# Nanobody edits against a Eubacteriales L7Ae-family protein

The target is a ribosomal protein L7Ae/L30e/S12e/Gadd45 domain-containing protein from Eubacteriales.

Target sequence: MNDKLLGLLGLALRGSNLAIGEAPVEEACNTRCARLVLYAQDAAENSVSRAGRMAQWGGVEMVGLPCTKQELGYALGRNSCAVLALTDGGLAAAVASRLAQTQPELEPLAQRLAQGASKGGKATKTVGRRRTPRNV

Starting nanobody, numbered sequentially along the chain: EVQLVESGGGLVQPGGSLRLSCAASGFELQFFSMHWVRQAPGKGLEWIGRIFGVGLEYYAPSLKSLVTISRDNSKNTLYLQMNSLRAEDTATYYCVRTVAFSVDSPNPHWGQGTTVTVSS

All structures and outcomes here are computed predictions, plausible but untested by experiment.

## CDR2 and the neighbouring loops

Do R50K and G53E, made together in CDR2, improve complementarity with the target?

No, predicted binding worsens, and the starting design remains the parent, the best design so far and the one that receives the next edit. In the parent, binder Arg50 forms a salt bridge with target Glu105, and binder Gly53 grazes target Glu61. The variant has no reliable pose. Lysine may not reproduce arginine's reach, and the new glutamate may be repelled by Glu61, but the trial cannot separate these possibilities.

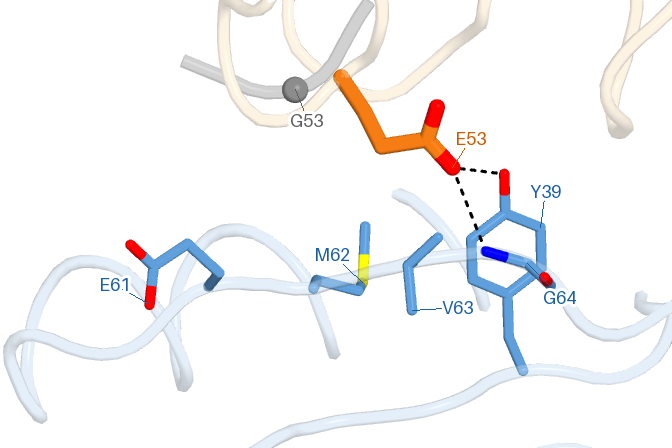
G53E is shown with the old residue in gray, the new side chain in orange, and target Tyr39, Glu61, Met62, Val63 and Gly64 in blue. In every panel, a dashed line is a polar contact in that particular model; the description keeps to bonds found in a majority of the models.

Does S102Y in CDR3 help, hurt or make no difference?

It hurts predicted binding and is dropped. Binder Ser102 has no lasting contact with the target, and the tyrosine variant cannot be placed with confidence. No lost serine contact explains the result, though a bulky ring might disturb the shape of the loop.

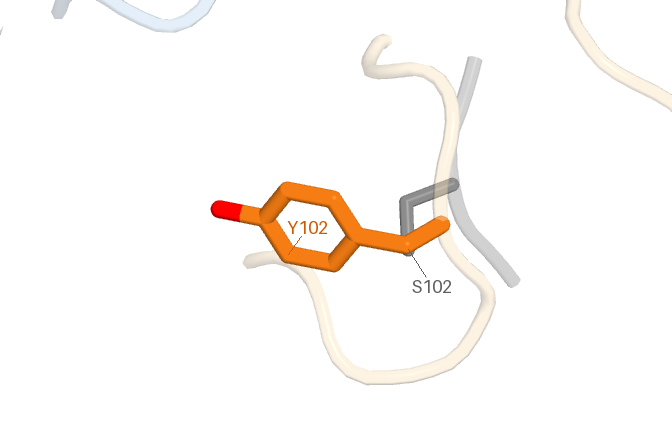
S102Y is shown with no target residue near enough to draw.

Do F32D in CDR1 and F101N in CDR3 bring about stronger binding than the parent's?

No, binding is predicted to weaken, so the parent stays. Binder Phe32 rests against Glu45 and Val48 on a target helix, while binder Phe101 lies against Gln103 in a target loop. With both rings exchanged for small polar groups, the pose becomes uncertain. Lost packing surface is a likely cause, though neither edit can be blamed alone.

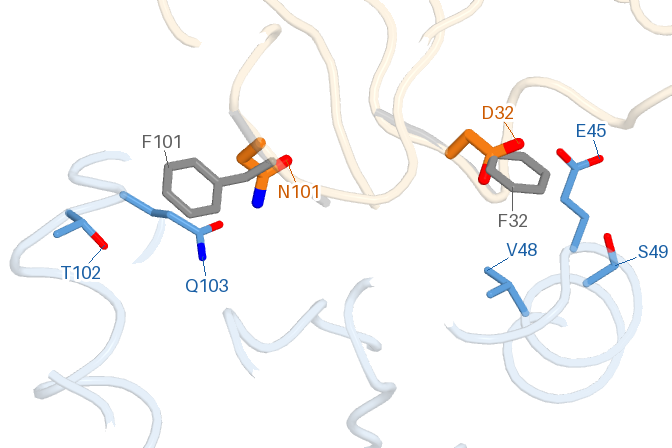
F32D and F101N are overlaid on the parent's pose, near target Glu45, Val48, Ser49, Thr102 and Gln103.

How do Y58T in CDR2 and F101Y in CDR3 alter the interaction with the target?

The modelled interaction is diminished, and neither edit is kept. In the parent, binder Tyr58 covers target Pro104 and Glu105, and binder Phe101 meets target Gln103. The variant gives no dependable pose. Threonine may be too short to replace the ring at 58, or the added hydroxyl at 101 may fit poorly.

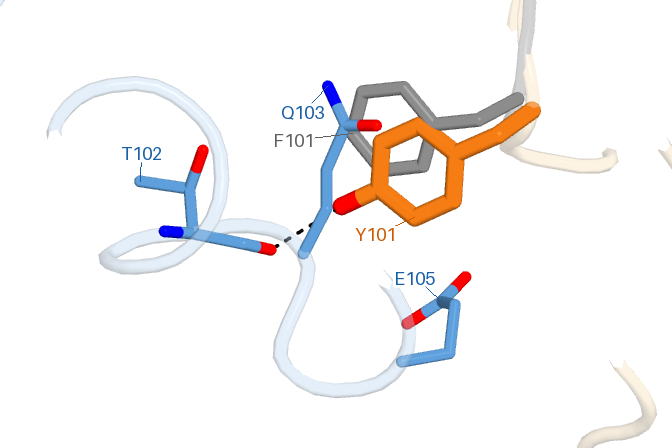
F101Y is shown beside target Thr102, Gln103 and Glu105.

Does G53Q in CDR2 improve the fit at the interface?

No, computed binding worsens, and the parent is retained. Binder Gly53 only brushes target Glu61, and the glutamine variant has no well-defined placement. Glycine takes up minimal room, so one inference is that CDR2, as arranged in this parent, does not easily accommodate a long side chain there.

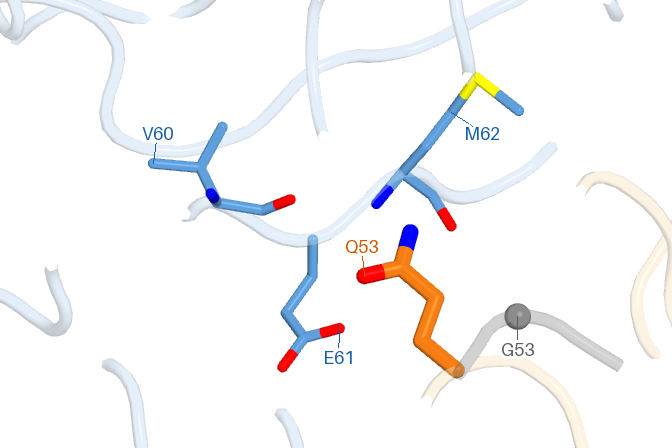
G53Q is shown with target Val60, Glu61 and Met62.

Is V54I in CDR2 helpful, harmful or neutral?

It is about neutral in the prediction, so valine stays. Binder Val54 sits against Glu61 in a target loop, and isoleucine does the same. Both are branched hydrophobic residues, and the extra carbon appears to add little.

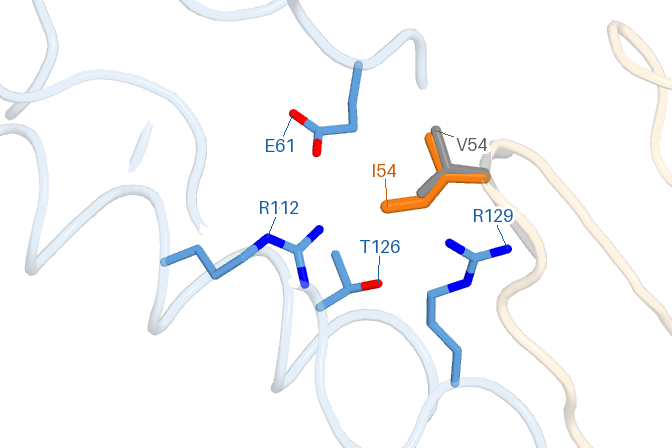
V54I is shown with the parent laid onto the variant's pose, near target Glu61, Arg112, Thr126 and Arg129.

## Position 33 in CDR1

Does S33F give stronger binding than the parent's?

Yes, much stronger binding is predicted, and this variant becomes the parent. Binder Ser33 makes no consistent contact, whereas Phe33 lightly touches target Tyr39, on a strand, and target Gln103. Such faint contacts do not account for so large a gain. The ring may fill space between the partners or support the nearby binder loops.

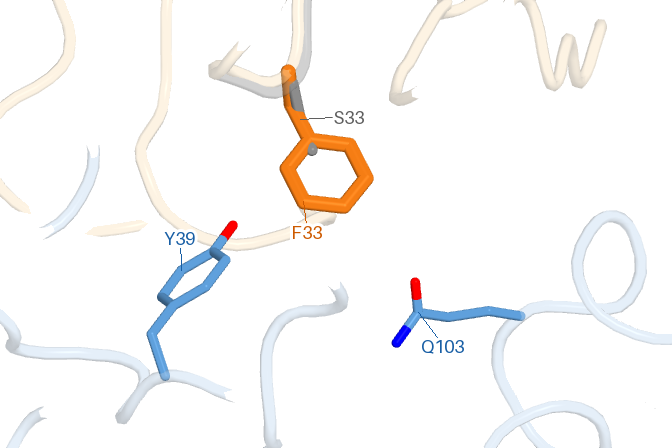
S33F is shown with target Tyr39 and Gln103.

What does F33D do to the interaction between binder and target?

It greatly diminishes the predicted interaction, and Phe33 is kept. The ring that skims target Tyr39 and Gln103 gives way to a short, charged side chain, and the binder no longer settles into a trustworthy pose. Since serine also fares much worse than phenylalanine, the position seems to prefer nonpolar bulk.

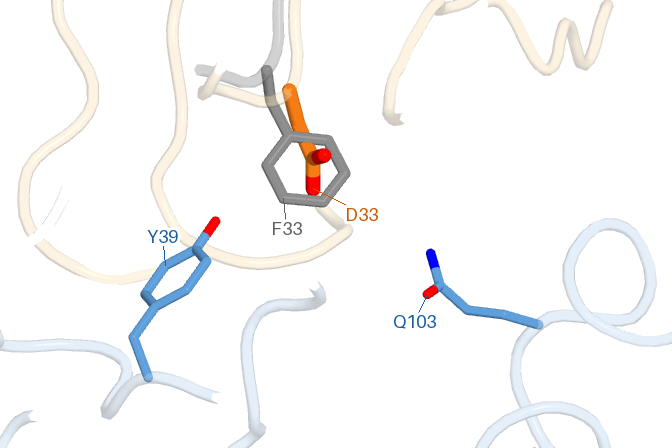
F33D is shown next to target Tyr39 and Gln103.

## CDR2 and the target helix at Glu105

Do F52N and E57T together improve complementarity with the target?

Yes, predicted binding improves greatly, and both edits pass into the new parent. Binder Phe52, which lies on target Glu105 and Leu106 in the starting design, leans on target Met62 and Val63 once Phe33 is present. Asn52 instead makes glancing contact with Glu105 and Leu106, and binder Leu56 gains packing against Leu106. Binder residue 57 only grazes Glu105, before and after.

A smaller residue at 52 may let CDR2 settle against the helix, and removing the negative charge at 57 may ease repulsion from Glu105. Neither edit is tested alone, so the credit belongs to the pair.

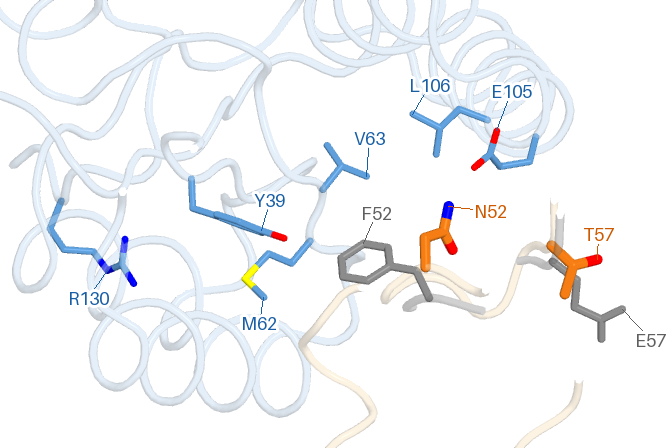
F52N and E57T are shown among target Tyr39, Met62, Val63, Glu105, Leu106 and Arg130.

Does Y58W help, hurt or leave binding as it is?

It hurts predicted binding badly and is discarded. Binder Tyr58 lies across target Pro104 and Glu105, and aromatic rings often pack well against proline. Tryptophan is also aromatic, yet the variant's position on the target is unresolved. The site may need the size or the hydroxyl of tyrosine, a reading that also fits the earlier variant containing Y58T.

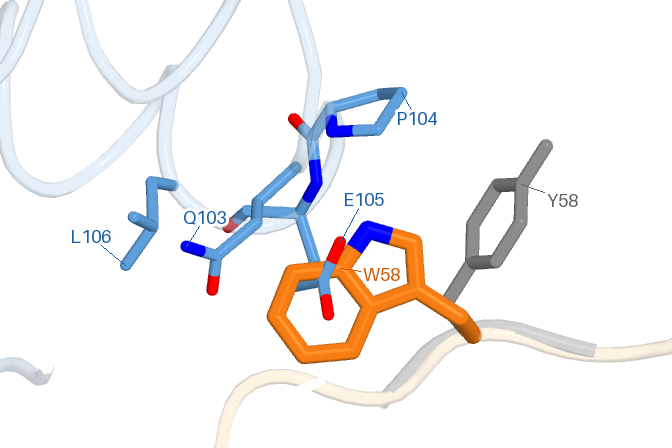
Y58W is overlaid on the parent's pose, beside target Gln103, Pro104, Glu105 and Leu106.

## The polar residues of CDR1

Does Q30S make the binder hold the target more strongly than the parent does?

No, modelled binding weakens sharply, so glutamine stays. Binder Gln30 forms a hydrogen bond with Gln56 on a target helix, which the shorter serine scarcely reaches. The salt bridge between binder Glu28 and target Arg53 also disappears, suggesting that the hydrogen bond helps hold this stretch of CDR1 in place.

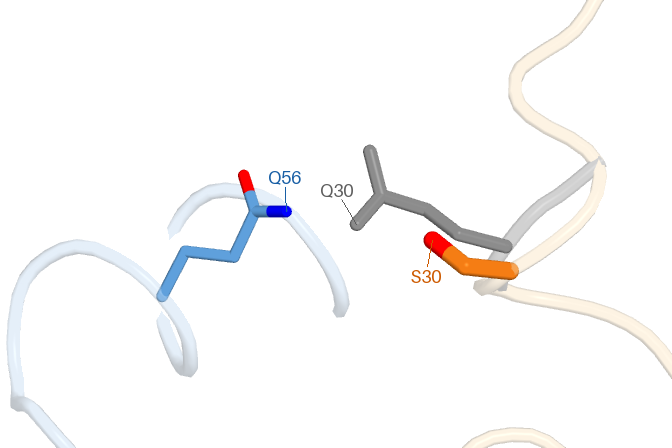
Q30S is shown with target Gln56.

How does E28Q change the interaction with the target?

The computed interaction is much diminished, and the edit is not kept. Glutamine is close to glutamate in size but has no charge, so the salt bridge to target Arg53 fades to a slight touch. Binder Gln30 also loses its hydrogen bond to target Gln56. This mirrors the previous trial and suggests that these polar contacts, about a helical turn apart on the target, support each other.

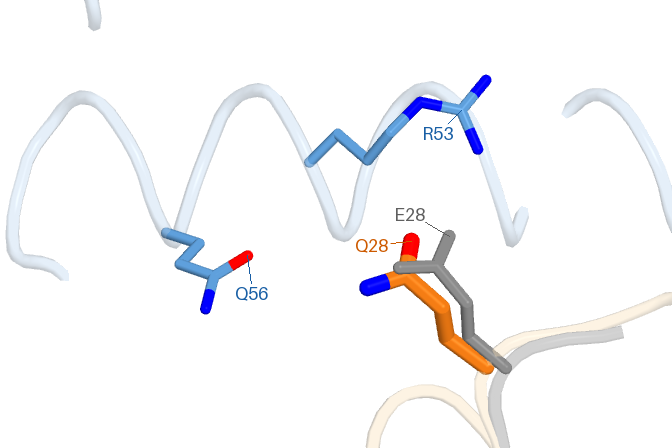
E28Q is shown with target Arg53 and Gln56.

## Packing across the three loops

Does F101H in CDR3 improve the match between the surfaces?

No, predicted binding is far worse, and the parent stands. Binder Phe101 presses against target Gln103, while the histidine variant yields no convincing pose. Histidine keeps a flat ring but is smaller and more polar. Because this edit is made alone, it points to a need for the larger nonpolar face of phenylalanine.

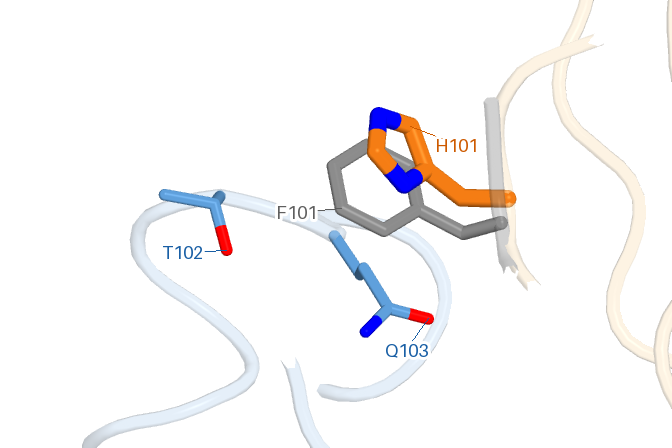
F101H is overlaid on the parent's pose, near target Thr102 and Gln103.

Are L56V in CDR2 and V99L in CDR3 together helpful, harmful or neutral?

They harm predicted binding, and both are dropped. Binder Leu56 reaches target Glu105 and Leu106, but the shorter valine reaches only Glu105. Like Val99, binder Leu99 packs against target Tyr39 and Gln41 and forms a backbone hydrogen bond to Tyr39. Nearby, binder Pro106 replaces binder Ala100 against Gln41. The cost could come from thinner packing in CDR2, a shift in CDR3, or both.

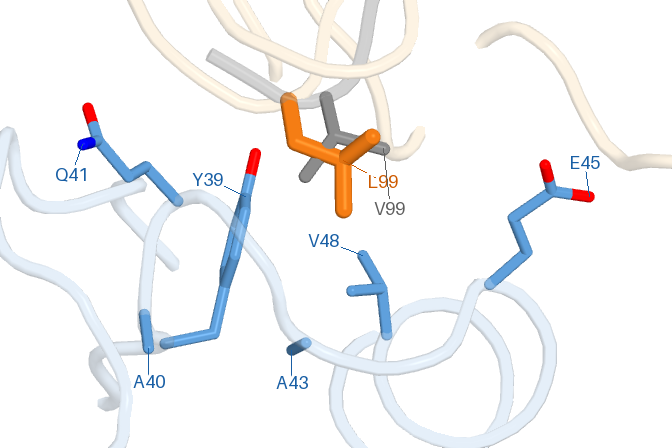
V99L is shown among target Tyr39, Ala40, Gln41, Ala43, Glu45 and Val48.

Does F32Y in CDR1 lead to stronger binding than the parent's?

No, binding is expected to be much weaker, so Phe32 remains. Its ring nestles against target Glu45 and Val48, and adding just a hydroxyl leaves the pose in doubt. The site may lack the room or a hydrogen-bond partner for a polar group, which is consistent with the earlier variant containing F32D.

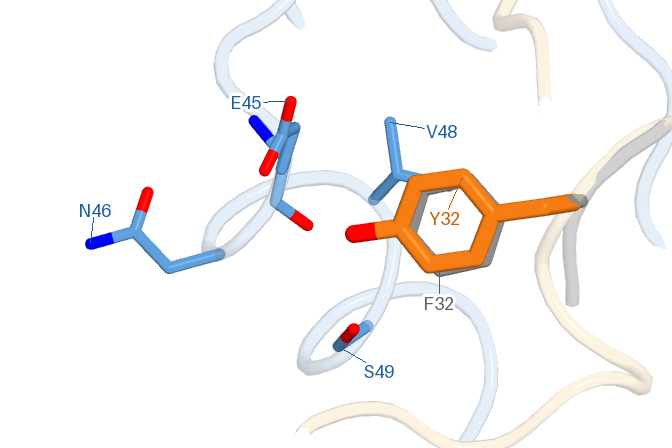
F32Y is overlaid on the parent's pose, beside target Glu45, Asn46, Val48 and Ser49.

How do L56R in CDR2 and F101R in CDR3 affect the interaction?

The predicted interaction is greatly reduced, and the parent is unchanged. Binder Leu56 packs against target Glu105 and Leu106, and binder Phe101 against target Gln103. With arginine at both positions, no clear pose emerges. Although the acidic Glu105 is close, flexible charged side chains appear to be a poor substitute for nonpolar packing at one or both sites.

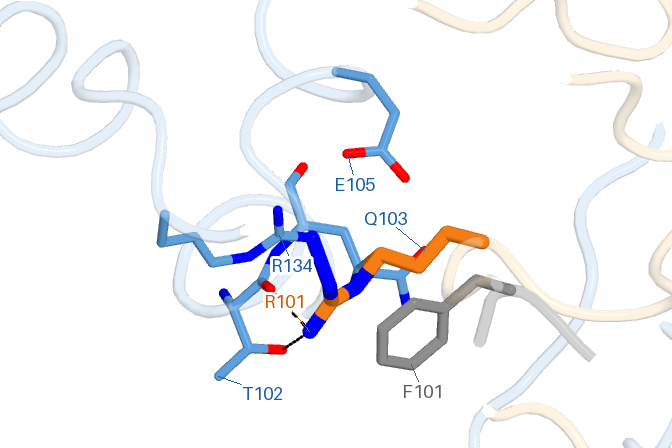
F101R is shown with target Thr102, Gln103, Glu105 and Arg134.

Does F31W in CDR1 improve complementarity at the interface?

No, predicted binding is essentially unchanged, and phenylalanine is retained. Binder Phe31 lies over target Gly52, Arg53 and Met62. Tryptophan keeps those contacts and spreads onto target Ser49 and Gln56, but binder Gln30 loses its hydrogen bond to Gln56. The wider packing and the lost bond may roughly cancel.

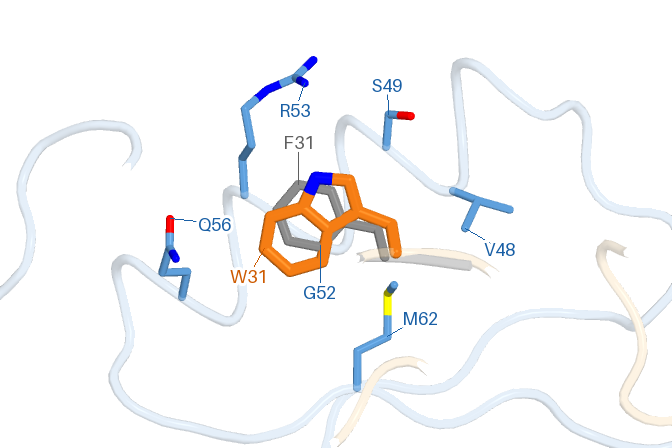
F31W is shown against target Val48, Ser49, Gly52, Arg53, Gln56 and Met62.

Does G53Q in CDR2, made on the present parent, help, hurt or make no difference?

It helps predicted binding and is carried forward. Binder Gly53 has no persistent contact in this parent, whereas Gln53 packs against target Tyr39 and forms a hydrogen bond with it. That apparently outweighs the loss of packing between binder Leu56 and target Leu106.

The same edit is unfavorable in the starting design, so its value depends on one or more of S33F, F52N and E57T. Removing the neighbouring ring at binder position 52 may give glutamine room, though no variant isolates this.

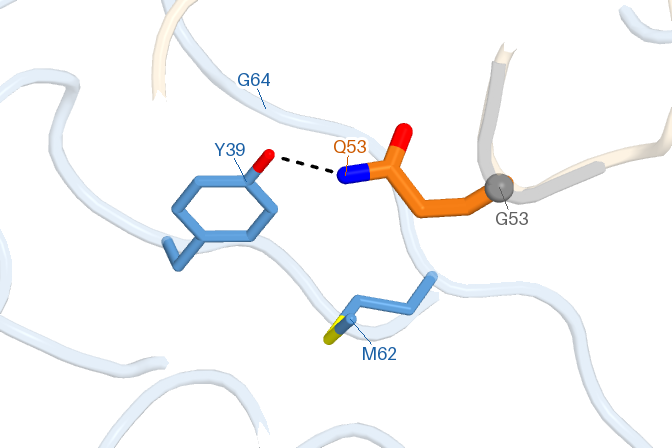
G53Q is shown with target Tyr39, Met62 and Gly64.

## The whole interface

The best design overall carries S33F, F52N, G53Q and E57T. Its predicted binding is far better than that of the starting design, and its interface is modelled with confidence.

Final sequence: EVQLVESGGGLVQPGGSLRLSCAASGFELQFFFMHWVRQAPGKGLEWIGRINQVGLTYYAPSLKSLVTISRDNSKNTLYLQMNSLRAEDTATYYCVRTVAFSVDSPNPHWGQGTTVTVSS

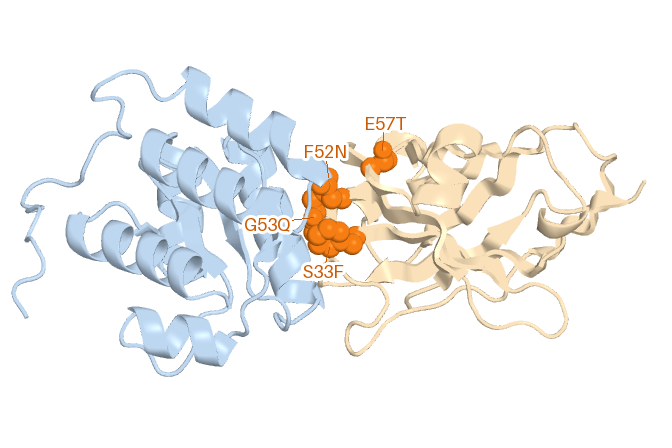
The final complex is shown with the target in pale blue, the binder in pale orange, and the side chains that differ from the start as orange spheres.

What does this target want from a binder?

Along the target helix from Glu45 to Gln56, the predictions favor an acidic residue at binder position 28 for target Arg53, and a polar side chain at 30 long enough to reach target Gln56. Binder position 31 accepts phenylalanine or tryptophan, while 32 does best with phenylalanine. Binder Arg97 forms a salt bridge with target Glu45, though no trial tests it.

From target Gln103 to Leu106, the favored arrangement combines packing by binder Leu56, Tyr58 and Phe101 with a salt bridge from binder Arg50 to Glu105. The evidence for positions 50 and 56 comes only from paired edits, as does the preference for the small, neutral Asn52 and Thr57.

Near target Tyr39, the predictions favor phenylalanine at binder position 33 and, with the other retained edits in place, glutamine at 53, alongside the backbone hydrogen bond from binder Val99. Either valine or isoleucine serves at binder position 54, against target Glu61.

The predictions argue against removing the charge at binder position 28, shortening 30, making 32, 33 or 101 more polar, and placing tryptophan at 58 or tyrosine at 102. They also favor retesting a rejected edit once its neighbours have changed.